# Editing an antibody Fv against a Pilimelia I36 peptidase inhibitor

The site on this target, a peptidase inhibitor family I36 protein from Pilimelia (possibly a single domain of it), mixes aromatic rings with histidines and charged side chains. A binder has to cover the rings without burying the neighboring polar groups unpartnered. All structures and binding outcomes here are computed predictions, not measurements.

Target: MKRNWWRGSWVVILGATALTTPTAASGAGRESVRPCPDGALCIYEHANYQGELVTLSTCGVFNLVTFKLSTGKPWNDQASSYLNRRPAGTWSHLYDYDGSGDASKPENWQHLFSSRSDGDDPVEGWNHIHPNDTVDIVHVC

Starting Fv: VH: EVQLQQSGPELVKPGASVKVSCKASGYDFTYSHTYWVKQNHGESLEWIAYILTIYDIKFYNQKFQGKATVTLDKSSSTAFMHLNSLTSEDSAVYYCARTYRHGYFWGQGTLVTVSA VL: QAVVTQESALTTSPGETVTLTCRSSTGAVSNSYPVNWVQEKPDHLFSGLIGVMDKRNPGVPARFSGSLTGDKAVLTITGAQTEDEAIYFCALRGKKTQVFGGGTKLTVL

Predicted complex (target, then binder):
Amino acid sequence: MKRNWWRGSWVVILGATALTTPTAASGAGRESVRPCPDGALCIYEHANYQGELVTLSTCGVFNLVTFKLSTGKPWNDQASSYLNRRPAGTWSHLYDYDGSGDASKPENWQHLFSSRSDGDDPVEGWNHIHPNDTVDIVHVC
Amino acid sequence: EVQLQQSGPELVKPGASVKVSCKASGYDFTYSHTYWVKQNHGESLEWIAYILTIYDIKFYNQKFQGKATVTLDKSSSTAFMHLNSLTSEDSAVYYCARTYRHGYFWGQGTLVTVSA
Amino acid sequence: QAVVTQESALTTSPGETVTLTCRSSTGAVSNSYPVNWVQEKPDHLFSGLIGVMDKRNPGVPARFSGSLTGDKAVLTITGAQTEDEAIYFCALRGKKTQVFGGGTKLTVL
């Protein structure tokens, strides 16, 4: 397991919200626990869209260390699945950062993969990200 | 459809320079990432450079530092690789490759022949 | 610098399942960055198969699947066909680098 660590400067996060819901994995209808809001990129703690999530609804560069799980633990290295409900034709780029160099500078990031929304049919996503628990930085737009 | 069209073959003398082009079409090139790859006469593949396109940041294989220079013209969706001070060891097929979503696509290759 | 190791050659028959492997000298592939697989057909014709780990490029037949098993990346061809005769390369992306394996020549007889 690679451990990432952070240094001072952070990219400004504009309009991002951390949505710690849902705790609502229902026993009767697992389908009802897909809370990804329309227009958001949703990053889930566990595979198969389970656990807590971060919703990213605006353009920007988001450092997941600044987001917290309900336990207080940072979100970096916690992402296991995603759903992309951003407006059709928009891109998101996902990166690892291993603590080497200035975290605010993209030349110090390792690109993992990119996701382009095509709208909700089918919703673009990955139910088990590989490598798991590596996503640290997300550039939406 | 994503299409990567590379410039045609080059036959040059030692010491010369070449510029290989790679024009993308079919999709929005601006947010794709571009790689340059050398295929040696022994059929092995060797990466040259990686362009993080959204930020216009270039990473070079240390072996090619000073040999290769990559640039990007976003308005024409065309990436370029300039190779300088060519020797016979630079004779190879050169490829551009690039991402689109989770896909990884290749150009048709550009043969560079350096002959005295 | 990392060395990426692949089988140099494999032989299979139409309809059989064949597995190609990709290992890194610097550690388990599961601790590495995105892995991709490419197919080279005669006269240097390259086609991407797996763009990121287990994600097929658009249009790639479902018989091609990528996975991670233990410390290696694996390309599986389920029900090989004669047109699958080719050289297959894996590439491991590291931090600001990319390393290719030596390629596996697959013969389908």
């Amino acid at each position: 397991m690679k451990r990432n660590w952070w240094r001072g400067s952070w990219v400004v996060i504009l309009g991002a919200t951390a949505l710690t819901t849902p705790t609502a994995a229902s026993g009767a209808g697992r389908e009802s626990v897909r809370p990804c809001p329309d227009g958001a990129l949703c990053i889930y703690e566990h595979a198969n869209y389970q656990g807590e999530l971060v919703t990213l609804s605006t353009c920007g560069v988001f450092n997941l260390v600044t987001f917290k799980l309900s336990t207080g633990k940072p979100w970096n290295d916690q992402a296991s699945s995603y759903l992309n409900r951003r407006p059709a034709g928009t891109w998101s780029h996902l990166y690892d950062y291993d603590g080497s160099g200035d975290a605010s500078k993209p030349e110090n990031w390792q690109h993992l993969f990119s996701s382009r929304s095509d709208g909700d049919d089918p919703v673009e996503g990955w139910n088990h990200i590989h490598p798991n628990d590596t996503v640290d930085i997300v550039h939406v737009c | 459809e994503v299409q990567l069209q590379q410039s045609g073959p080059e036959l040059v003398k030692p010491g010369a320079s070449v510029k290989v082009s790679c024009k993308a079409s079919g999709y929005d090139f601006t947010y794709s990432h571009t790689y340059w790859v050398k295929q040696n006469h022994g059929e092995s593949l060797e990466w040259i450079a990686y362009i993080l396109t959204i930020y216009d940041i270039k990473f070079y294989n240390q072996k090619f530092q000073g040999k290769a220079t990559v640039t990007l013209d976003k308005s024409s969706s065309t990436a370029f690789m300039h190779l300088n001070s060519l020797t016979s060891e630079d004779s190879a097929v050169y490829y551009c490759a690039r991402t689109y979503r989770h896909g990884y696509f290749w150009g048709q290759g550009t043969l560079v022949t350096v002959s005295a | 610098q990392a060395v990426v190791t692949q089988e140099s050659a494999l032989t299979t028959s139409p309809g059989e399942t064949v597995t190609l492997t990709c290992r890194s000298s610097t550690g388990a592939v599961s601790n590495s960055y995105p892995v991709n697989w490419v197919q080279e057909k005669p006269d240097h014709l390259f086609s991407g198969l797996i763009g990121v780990m287990d994600k097929r490029n658009p249009g790639v037949p479902a018989r091609f699947s990528g996975s991670l098993t233990g410390d290696k990346a694996v390309l599986t061809i389920t029900g090989a066909q004669t047109e699958d005769e080719a050289i297959y390369f894996c590439a491991l992306r590291g931090k600001k680098t990319q390393v290719f394996g030596g390629g596996t020549k697959l013969t389908v007889l």

Binder residues are labeled HC (heavy chain) or LC (light chain), and unlabeled residues belong to the target. Numbering runs sequentially along each chain. Every mutant is built on, and compared with, the baseline, meaning the best design so far.

## Valine in place of HC Ile57, threonine in place of LC Pro34, asparagine in place of LC Gly94

Taken as a whole, this mutant is predicted to bind far less tightly than the baseline. Originally, HC Ile57 rests against Pro106 and Glu107, LC Pro34 covers Leu112, and LC Gly94 grazes Gln110. Replacing proline and glycine could reshape the light-chain loops, but the mutant cannot be placed reliably, so the cause is unknown.

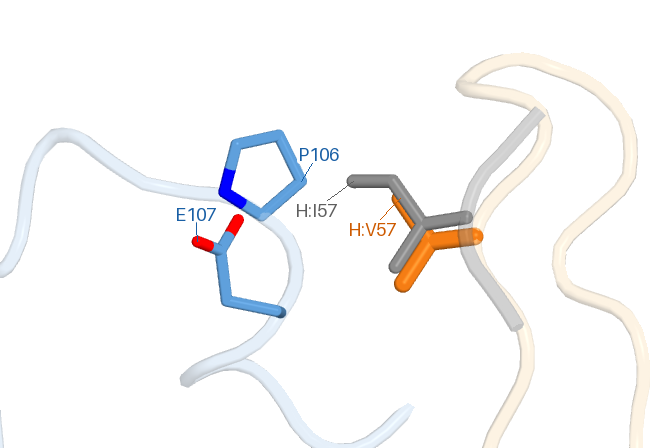
Valine in place of HC Ile57 near Pro106 and Glu107, with the old side chain gray, the new one orange and target residues blue. These views use one predicted model apiece and draw its polar contacts as dashes; some don't hold up in repeat predictions, and the text doesn't count them.

## Leucine in place of HC Tyr50, arginine in place of HC Tyr55, tyrosine in place of LC Arg93

So, mutant versus baseline: the mutant is expected to bind more weakly. HC Tyr55 lies against Pro106, Trp109 and His139 and hydrogen-bonds to that histidine. LC Arg93 bonds to the Leu112 backbone, while HC Tyr50 only brushes His111. Flexible, charged arginine may be a poor substitute for a well-packed ring, though no dependable pose confirms this.

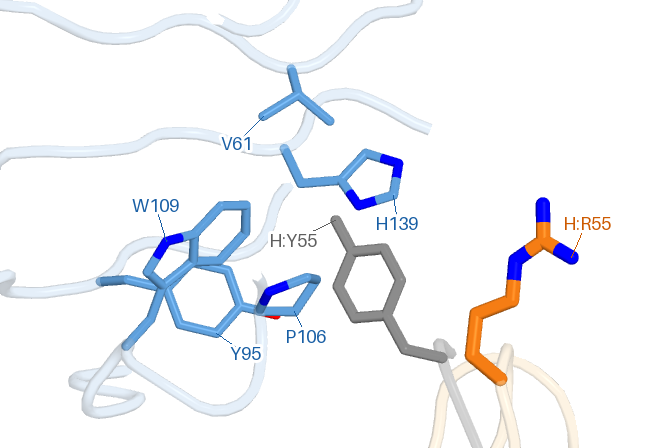
Arginine in place of HC Tyr55, laid onto the baseline pose near Pro106, Trp109 and His139.

## Phenylalanine in place of HC Tyr31, asparagine in place of HC Ile57, tryptophan in place of HC His102, arginine in place of LC Lys95

This mutant binds far less tightly in the prediction. The edits disturb HC Tyr31 on Trp91, HC Ile57 on Pro106 and Glu107, and LC Lys95's salt bridge to Asp98. HC His102 hydrogen-bonds to Tyr82 and Glu124 beside Phe113, where tryptophan might be too bulky. The mutant's placement is too uncertain to assign blame.

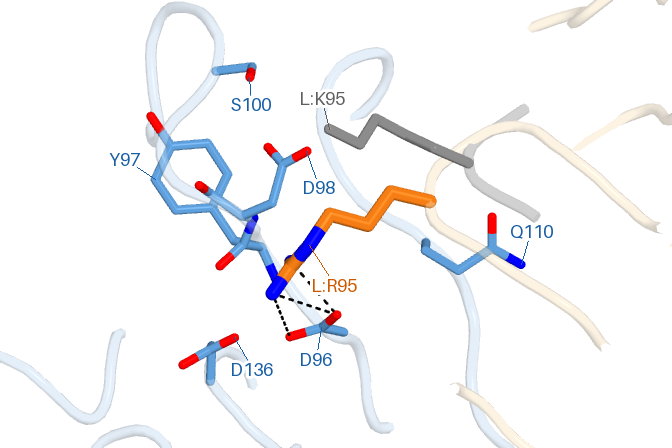
Arginine in place of LC Lys95 near Asp96, Asp98 and Gln110.

## Glutamate in place of HC Tyr31

Following this edit, predicted binding is enhanced. Glutamate keeps tyrosine's contact with Trp91 in CDR-H1 and adds a hydrogen bond to His93. Its carbon stem can lie against the indole while its carboxylate reaches the histidine. That apparently outweighs packing lost elsewhere, at Tyr95, His139 and Arg116. HC Glu31 joins the baseline.

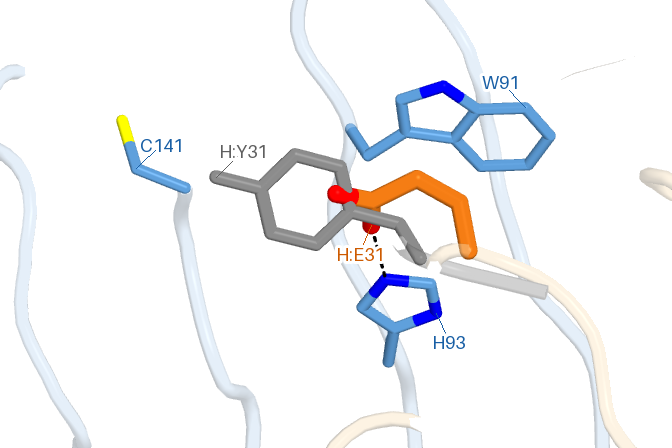
Glutamate in place of HC Tyr31 beside Trp91 and His93.

## Threonine in place of HC Lys58, arginine in place of LC Lys55, glutamine in place of LC Arg93

Once these edits are introduced, the Fv becomes a tighter binder in the model. LC Arg55 lies on Trp126 as lysine did, and adds a salt bridge to Glu124. LC Gln93 shifts a backbone hydrogen bond from Leu112 to His111, HC 58 makes no lasting contact either way, and HC Asp28 loses its bond to Trp91. The salt bridge is a plausible, though not isolated, contributor. All three edits carry forward.

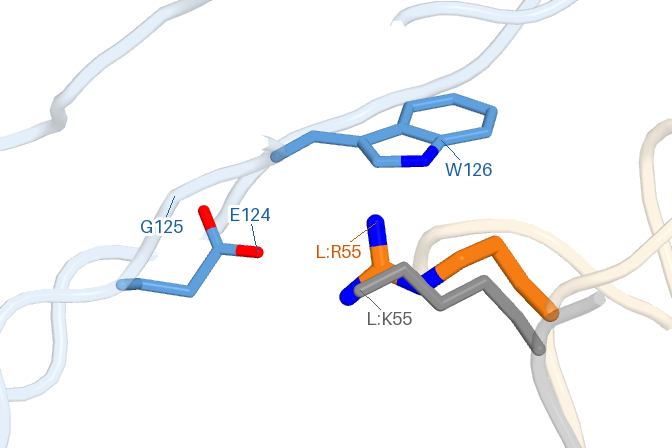
Arginine in place of LC Lys55 beside Glu124, Gly125 and Trp126.

## Phenylalanine in place of both HC Leu52 and HC Tyr55, isoleucine in place of HC Thr99, threonine in place of LC Ser32

These edits are predicted to reduce affinity greatly. HC Phe52 sits more closely on Tyr95 and Pro106, and HC Phe55 keeps tyrosine's packing but has no hydroxyl for His139. The other two positions remain marginal. Hydrogen bonds from HC His102 to Tyr82, HC Arg101 to Ser114 and LC Gln93 to His111 also vanish, although HC His102 gains one to the Ser114 backbone. Extra packing seemingly fails to repay the polar losses.

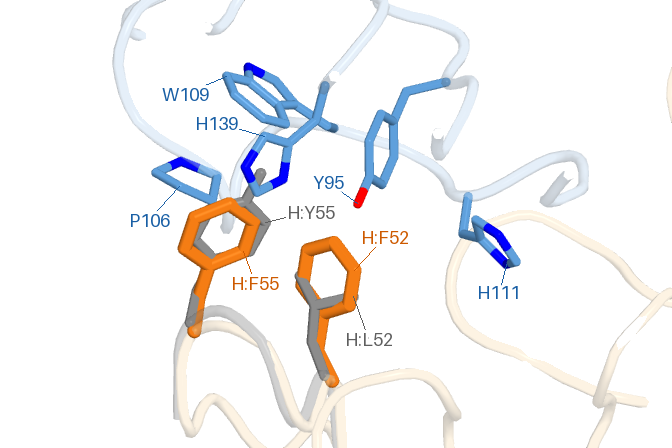
Phenylalanine in place of HC Tyr55 and HC Leu52 near Tyr95, Pro106, Trp109 and His139.

## Glutamine in place of LC Pro34

Taken alone, this edit is predicted to leave binding about as tight as the baseline's. Glutamine preserves proline's contact with Leu112 and Pro131 and hydrogen-bonds to the Leu112 backbone, while HC His33 gains a bond to Tyr95. Desolvating the amide may offset these gains. The baseline stands.

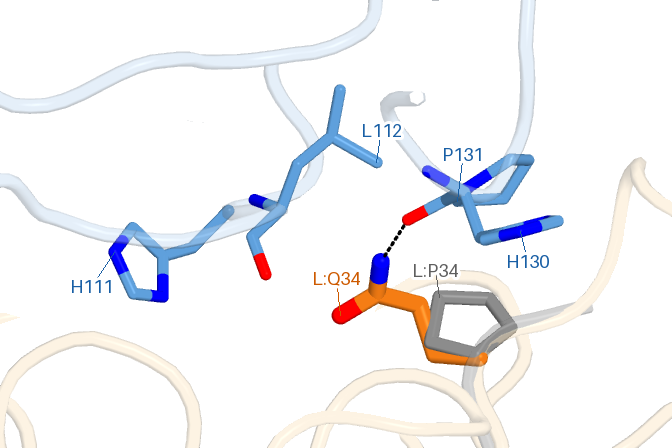
Glutamine in place of LC Pro34 beside Leu112 and Pro131.

## Aspartate in place of HC Tyr55, tyrosine in place of HC Arg101, serine in place of LC Pro34, glycine in place of LC Asp54

Against the baseline, this mutant is expected to bind far more weakly. It gives up the HC Tyr55 ring, the HC Arg101 charge that pairs with Asp118, the LC Pro34 ring on Leu112 and Pro131, and the LC Asp54 side chain that bonds to His130. No trustworthy pose emerges to show which loss matters.

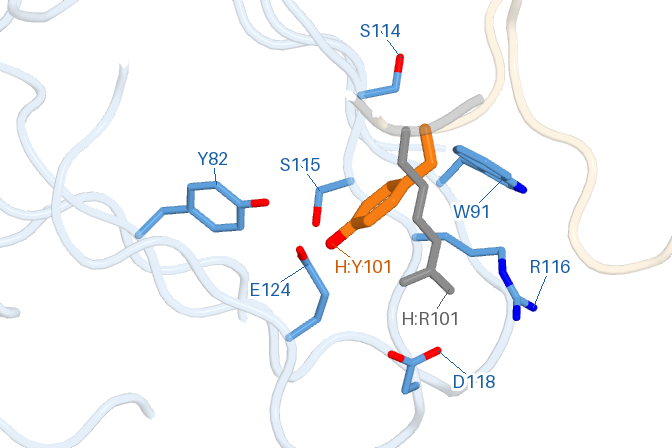
Tyrosine in place of HC Arg101, laid onto the baseline pose near Trp91, Arg116 and Asp118.

## Aspartate in place of HC His33, valine in place of HC Ile57, threonine in place of LC Ser32, glutamine in place of LC Pro34

This mutant is modeled as binding more tightly. HC Asp33 replaces packing on His111 with a hydrogen bond, and LC Gln34 again bonds to the Leu112 backbone. HC Val57 keeps Glu107 but releases Pro106, and LC Thr32 only skims Pro131. HC Leu52 settles onto Tyr95 as LC Gln93 loses His111. Since LC Gln34 alone was neutral, the gain probably needs its companions, perhaps the new carboxylate–histidine pair. All four edits carry forward.

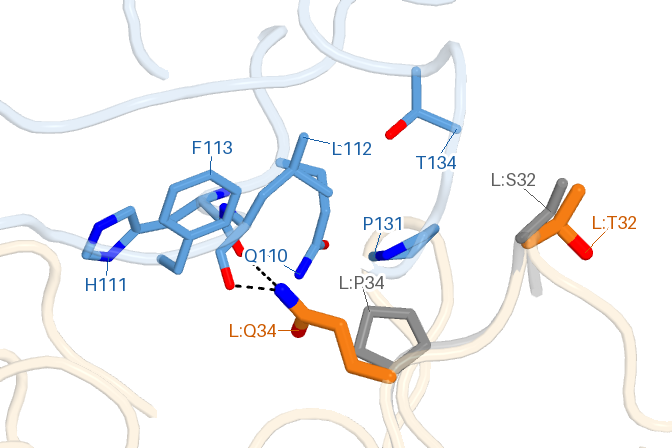
Glutamine in place of LC Pro34 and threonine in place of LC Ser32 near Leu112, Pro131 and Thr134.

## Tyrosine in place of HC Glu31, asparagine in place of HC Asp33, isoleucine in place of HC Val57, lysine in place of HC Arg101

Following these edits, predicted binding falls sharply. HC Tyr31 touches His93 without bonding to it, HC Asn33 keeps the His111 bond, and HC Ile57 regains Pro106. HC Lys101 holds Asp118 but leaves Arg116, and HC Phe59 slips off Glu107. Reversing the helpful glutamate edit probably contributes, and removing both carboxylates may matter more than the largely preserved contacts suggest.

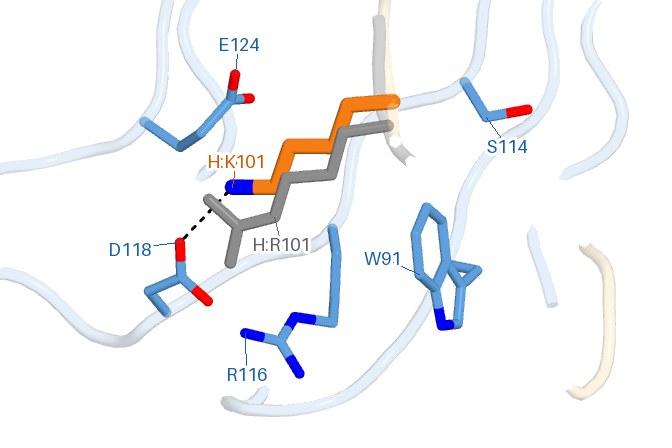
Lysine in place of HC Arg101 near Trp91, Arg116 and Asp118.

## Threonine in place of HC Asp28, proline in place of HC Val57, serine in place of both LC Met53 and LC Gly94

With these edits, the Fv becomes a far weaker binder by prediction. In the baseline, HC Asp28 again bonds to Trp91, HC Val57 meets Glu107, LC Met53 covers His130, and LC Gly94 grazes Gln110. Proline could distort CDR-H2, and serine offers little packing surface, but without a reliable pose these remain guesses.

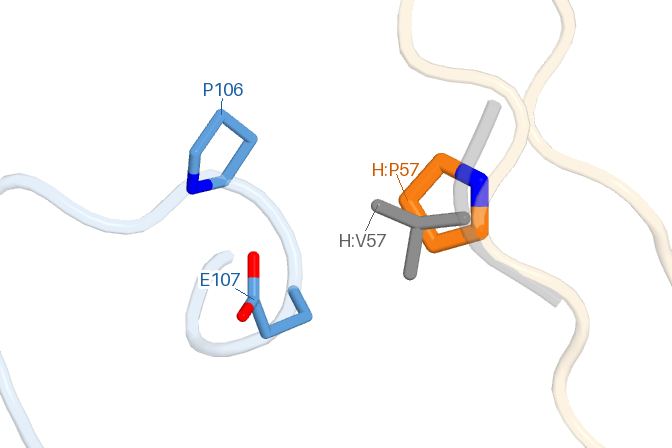
Proline in place of HC Val57 near Pro106 and Glu107.

## Leucine in place of HC Glu31, lysine in place of HC Phe59, glutamine in place of LC Lys96

The computed effect is strongly affinity-reducing. HC Leu31 loses the Trp91 packing and His93 bond, and LC Gln96 loses lysine's bond to the Glu107 backbone. HC Lys59 stays on Glu107 and adds backbone hydrogen bonds there and at Trp109, apparently without making up the deficit.

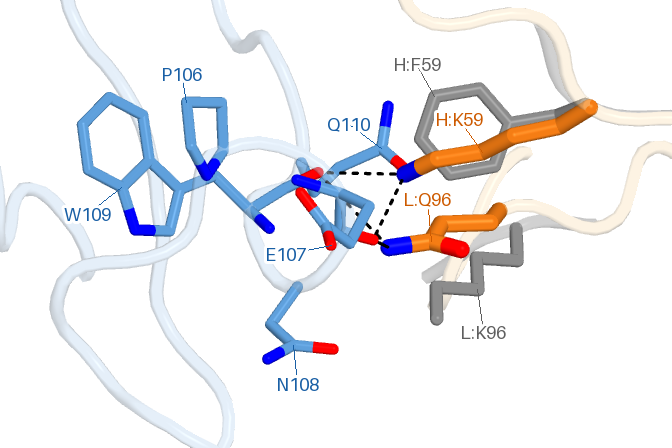
Glutamine in place of LC Lys96 and lysine in place of HC Phe59 near Glu107, Asn108 and Trp109.

## Serine in place of HC Asp28, valine in place of HC Phe59, aspartate in place of LC Asn31, arginine in place of LC Tyr33

Taken together, these edits are expected to weaken binding greatly. HC Ser28 loses Trp91, and LC Asp31 trades the His130 hydrogen bond for a backbone bond with Asn132. HC Val59 still meets Glu107, and LC 33 remains peripheral. The LC Arg55 salt bridge to Glu124 also breaks, so scattered polar losses may add up.

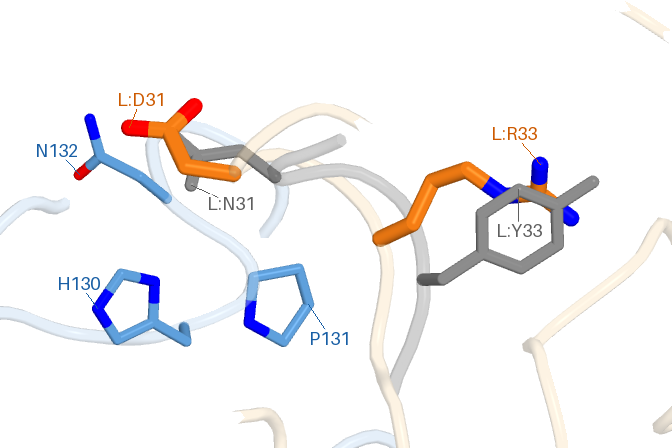
Aspartate in place of LC Asn31 and arginine in place of LC Tyr33 near His130, Pro131 and Asn132.

## Aspartate in place of HC Glu31, tyrosine in place of HC Arg101, glutamate in place of LC Ser30, asparagine in place of LC Asp54

Versus the baseline, this mutant is predicted to bind far more weakly. HC Asp31 bonds to both Trp91 and His93, LC Glu30 gains His130, and LC Asn54 drops a faint Trp126 contact. HC Tyr101 retains packing and removes the like charge beside Arg116, but forfeits the Asp118 salt bridge. HC His102 also loses Tyr82 and Trp126, suggesting that the cost lies in CDR-H3.

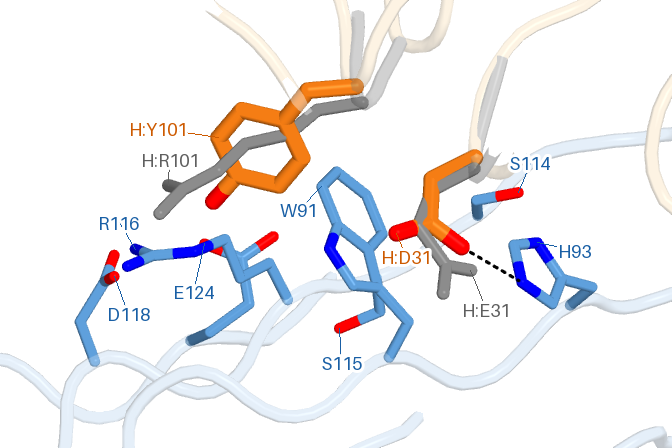
Tyrosine in place of HC Arg101 and aspartate in place of HC Glu31 near Trp91, His93, Arg116 and Asp118.

## Tyrosine in place of HC Asp28, isoleucine in place of both HC Leu52 and HC Tyr100, methionine in place of HC Phe59

This mutant binds far less tightly in the model. HC Tyr28 lies on Trp91 and bonds to Arg116, and HC Ile100 keeps Trp91. However, HC Ile52 loosens from Tyr95 and His111, and HC Met59 from Glu107. HC Glu31 loses His93, while HC Arg101 leaves Trp91 and Arg116 and gains a Glu124 salt bridge. The new ring may be crowding its neighbors.

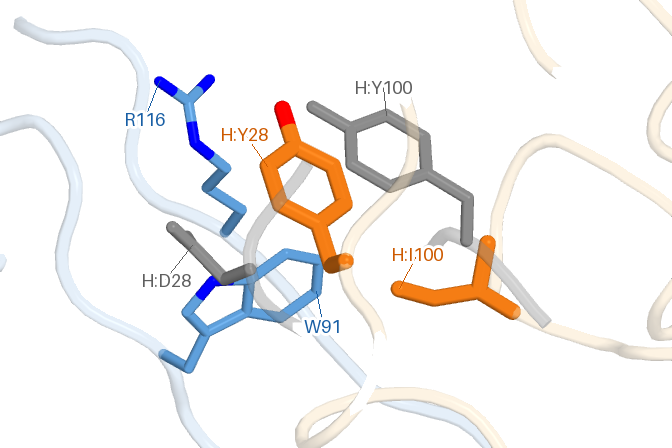
Tyrosine in place of HC Asp28 and isoleucine in place of HC Tyr100 near Trp91 and Arg116.

## Asparagine in place of HC Tyr55

Following this edit, predicted binding drops steeply. The mutant has no well-defined pose, but here the responsible edit is clear. Asparagine can hydrogen-bond, yet probably lacks the reach and flat surface with which tyrosine spans Pro106, Trp109 and His139.

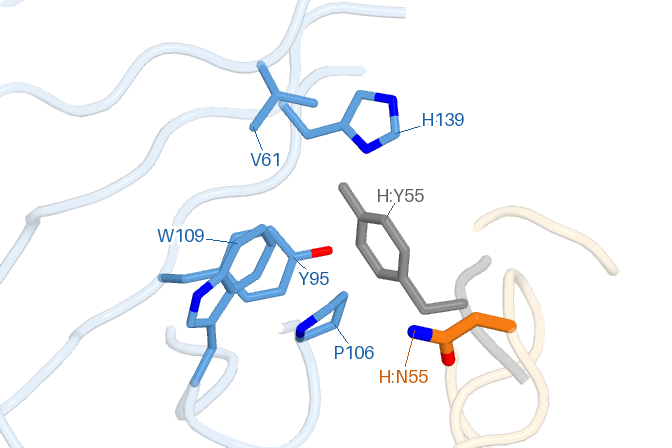
Asparagine in place of HC Tyr55, laid onto the baseline pose near Pro106, Trp109 and His139.

## Histidine in place of LC Lys95

Once this edit is introduced, the Fv is predicted to bind about as tightly as before. The Asp98 salt bridge becomes a hydrogen bond, and histidine also bonds to the Asn108 backbone and leans on Gln110. The exchange appears even, so the baseline keeps lysine.

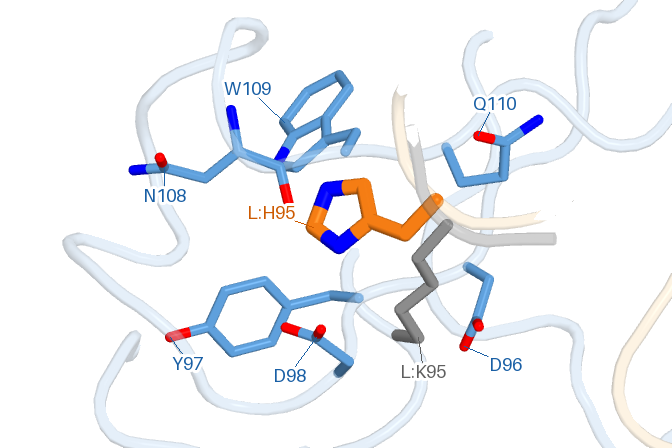
Histidine in place of LC Lys95 near Asp98, Asn108 and Gln110.

## The resulting design

The best design carries HC Glu31, HC Asp33, HC Val57, HC Thr58, LC Thr32, LC Gln34, LC Arg55 and LC Gln93. It is predicted to bind far better than the starting Fv, with moderate confidence in the modeled interface.

Final Fv: VH: EVQLQQSGPELVKPGASVKVSCKASGYDFTESDTYWVKQNHGESLEWIAYILTIYDVTFYNQKFQGKATVTLDKSSSTAFMHLNSLTSEDSAVYYCARTYRHGYFWGQGTLVTVSA VL: QAVVTQESALTTSPGETVTLTCRSSTGAVSNTYQVNWVQEKPDHLFSGLIGVMDRRNPGVPARFSGSLTGDKAVLTITGAQTEDEAIYFCALQGKKTQVFGGGTKLTVL

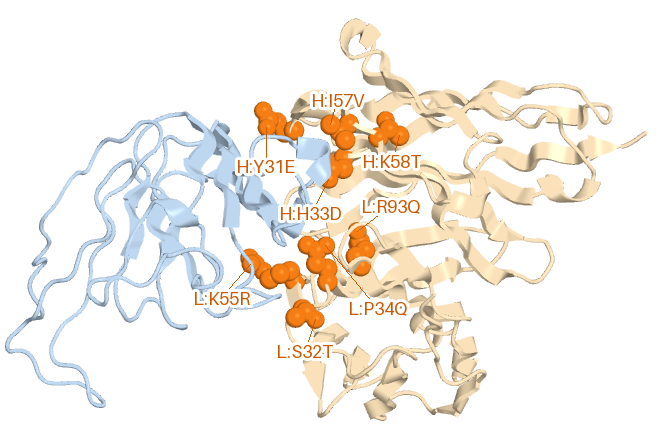
The whole final complex, with the target pale blue, the binder pale orange and side chains that differ from the start as orange spheres.

## What this target wants

The predictions favor side chains that both pack and make a polar contact. The clearest cases, each tested alone, are tyrosine at HC 55, spanning Pro106, Trp109 and His139, and glutamate at HC 31, bridging Trp91 and His93.

Combined edits give less certain support to aspartate at HC 33 for His111 and at HC 28 for Trp91, arginine at HC 101 for Asp118 and at LC 55 for Glu124 and Trp126, histidine at HC 102 for Tyr82 and Phe113, and lysine at LC 96 for the Glu107 backbone. Leucine at HC 52 and phenylalanine at HC 59 supply packing on Tyr95 and Glu107, respectively. There is latitude at LC 34 (proline or glutamine) and LC 95 (lysine or histidine).

The predictions argue against shrinking HC Tyr55, removing the CDR-H1 carboxylates or the charge at HC 101, and trading established hydrogen bonds for hydrophobic bulk. An added contact alone is no assurance of tighter predicted binding.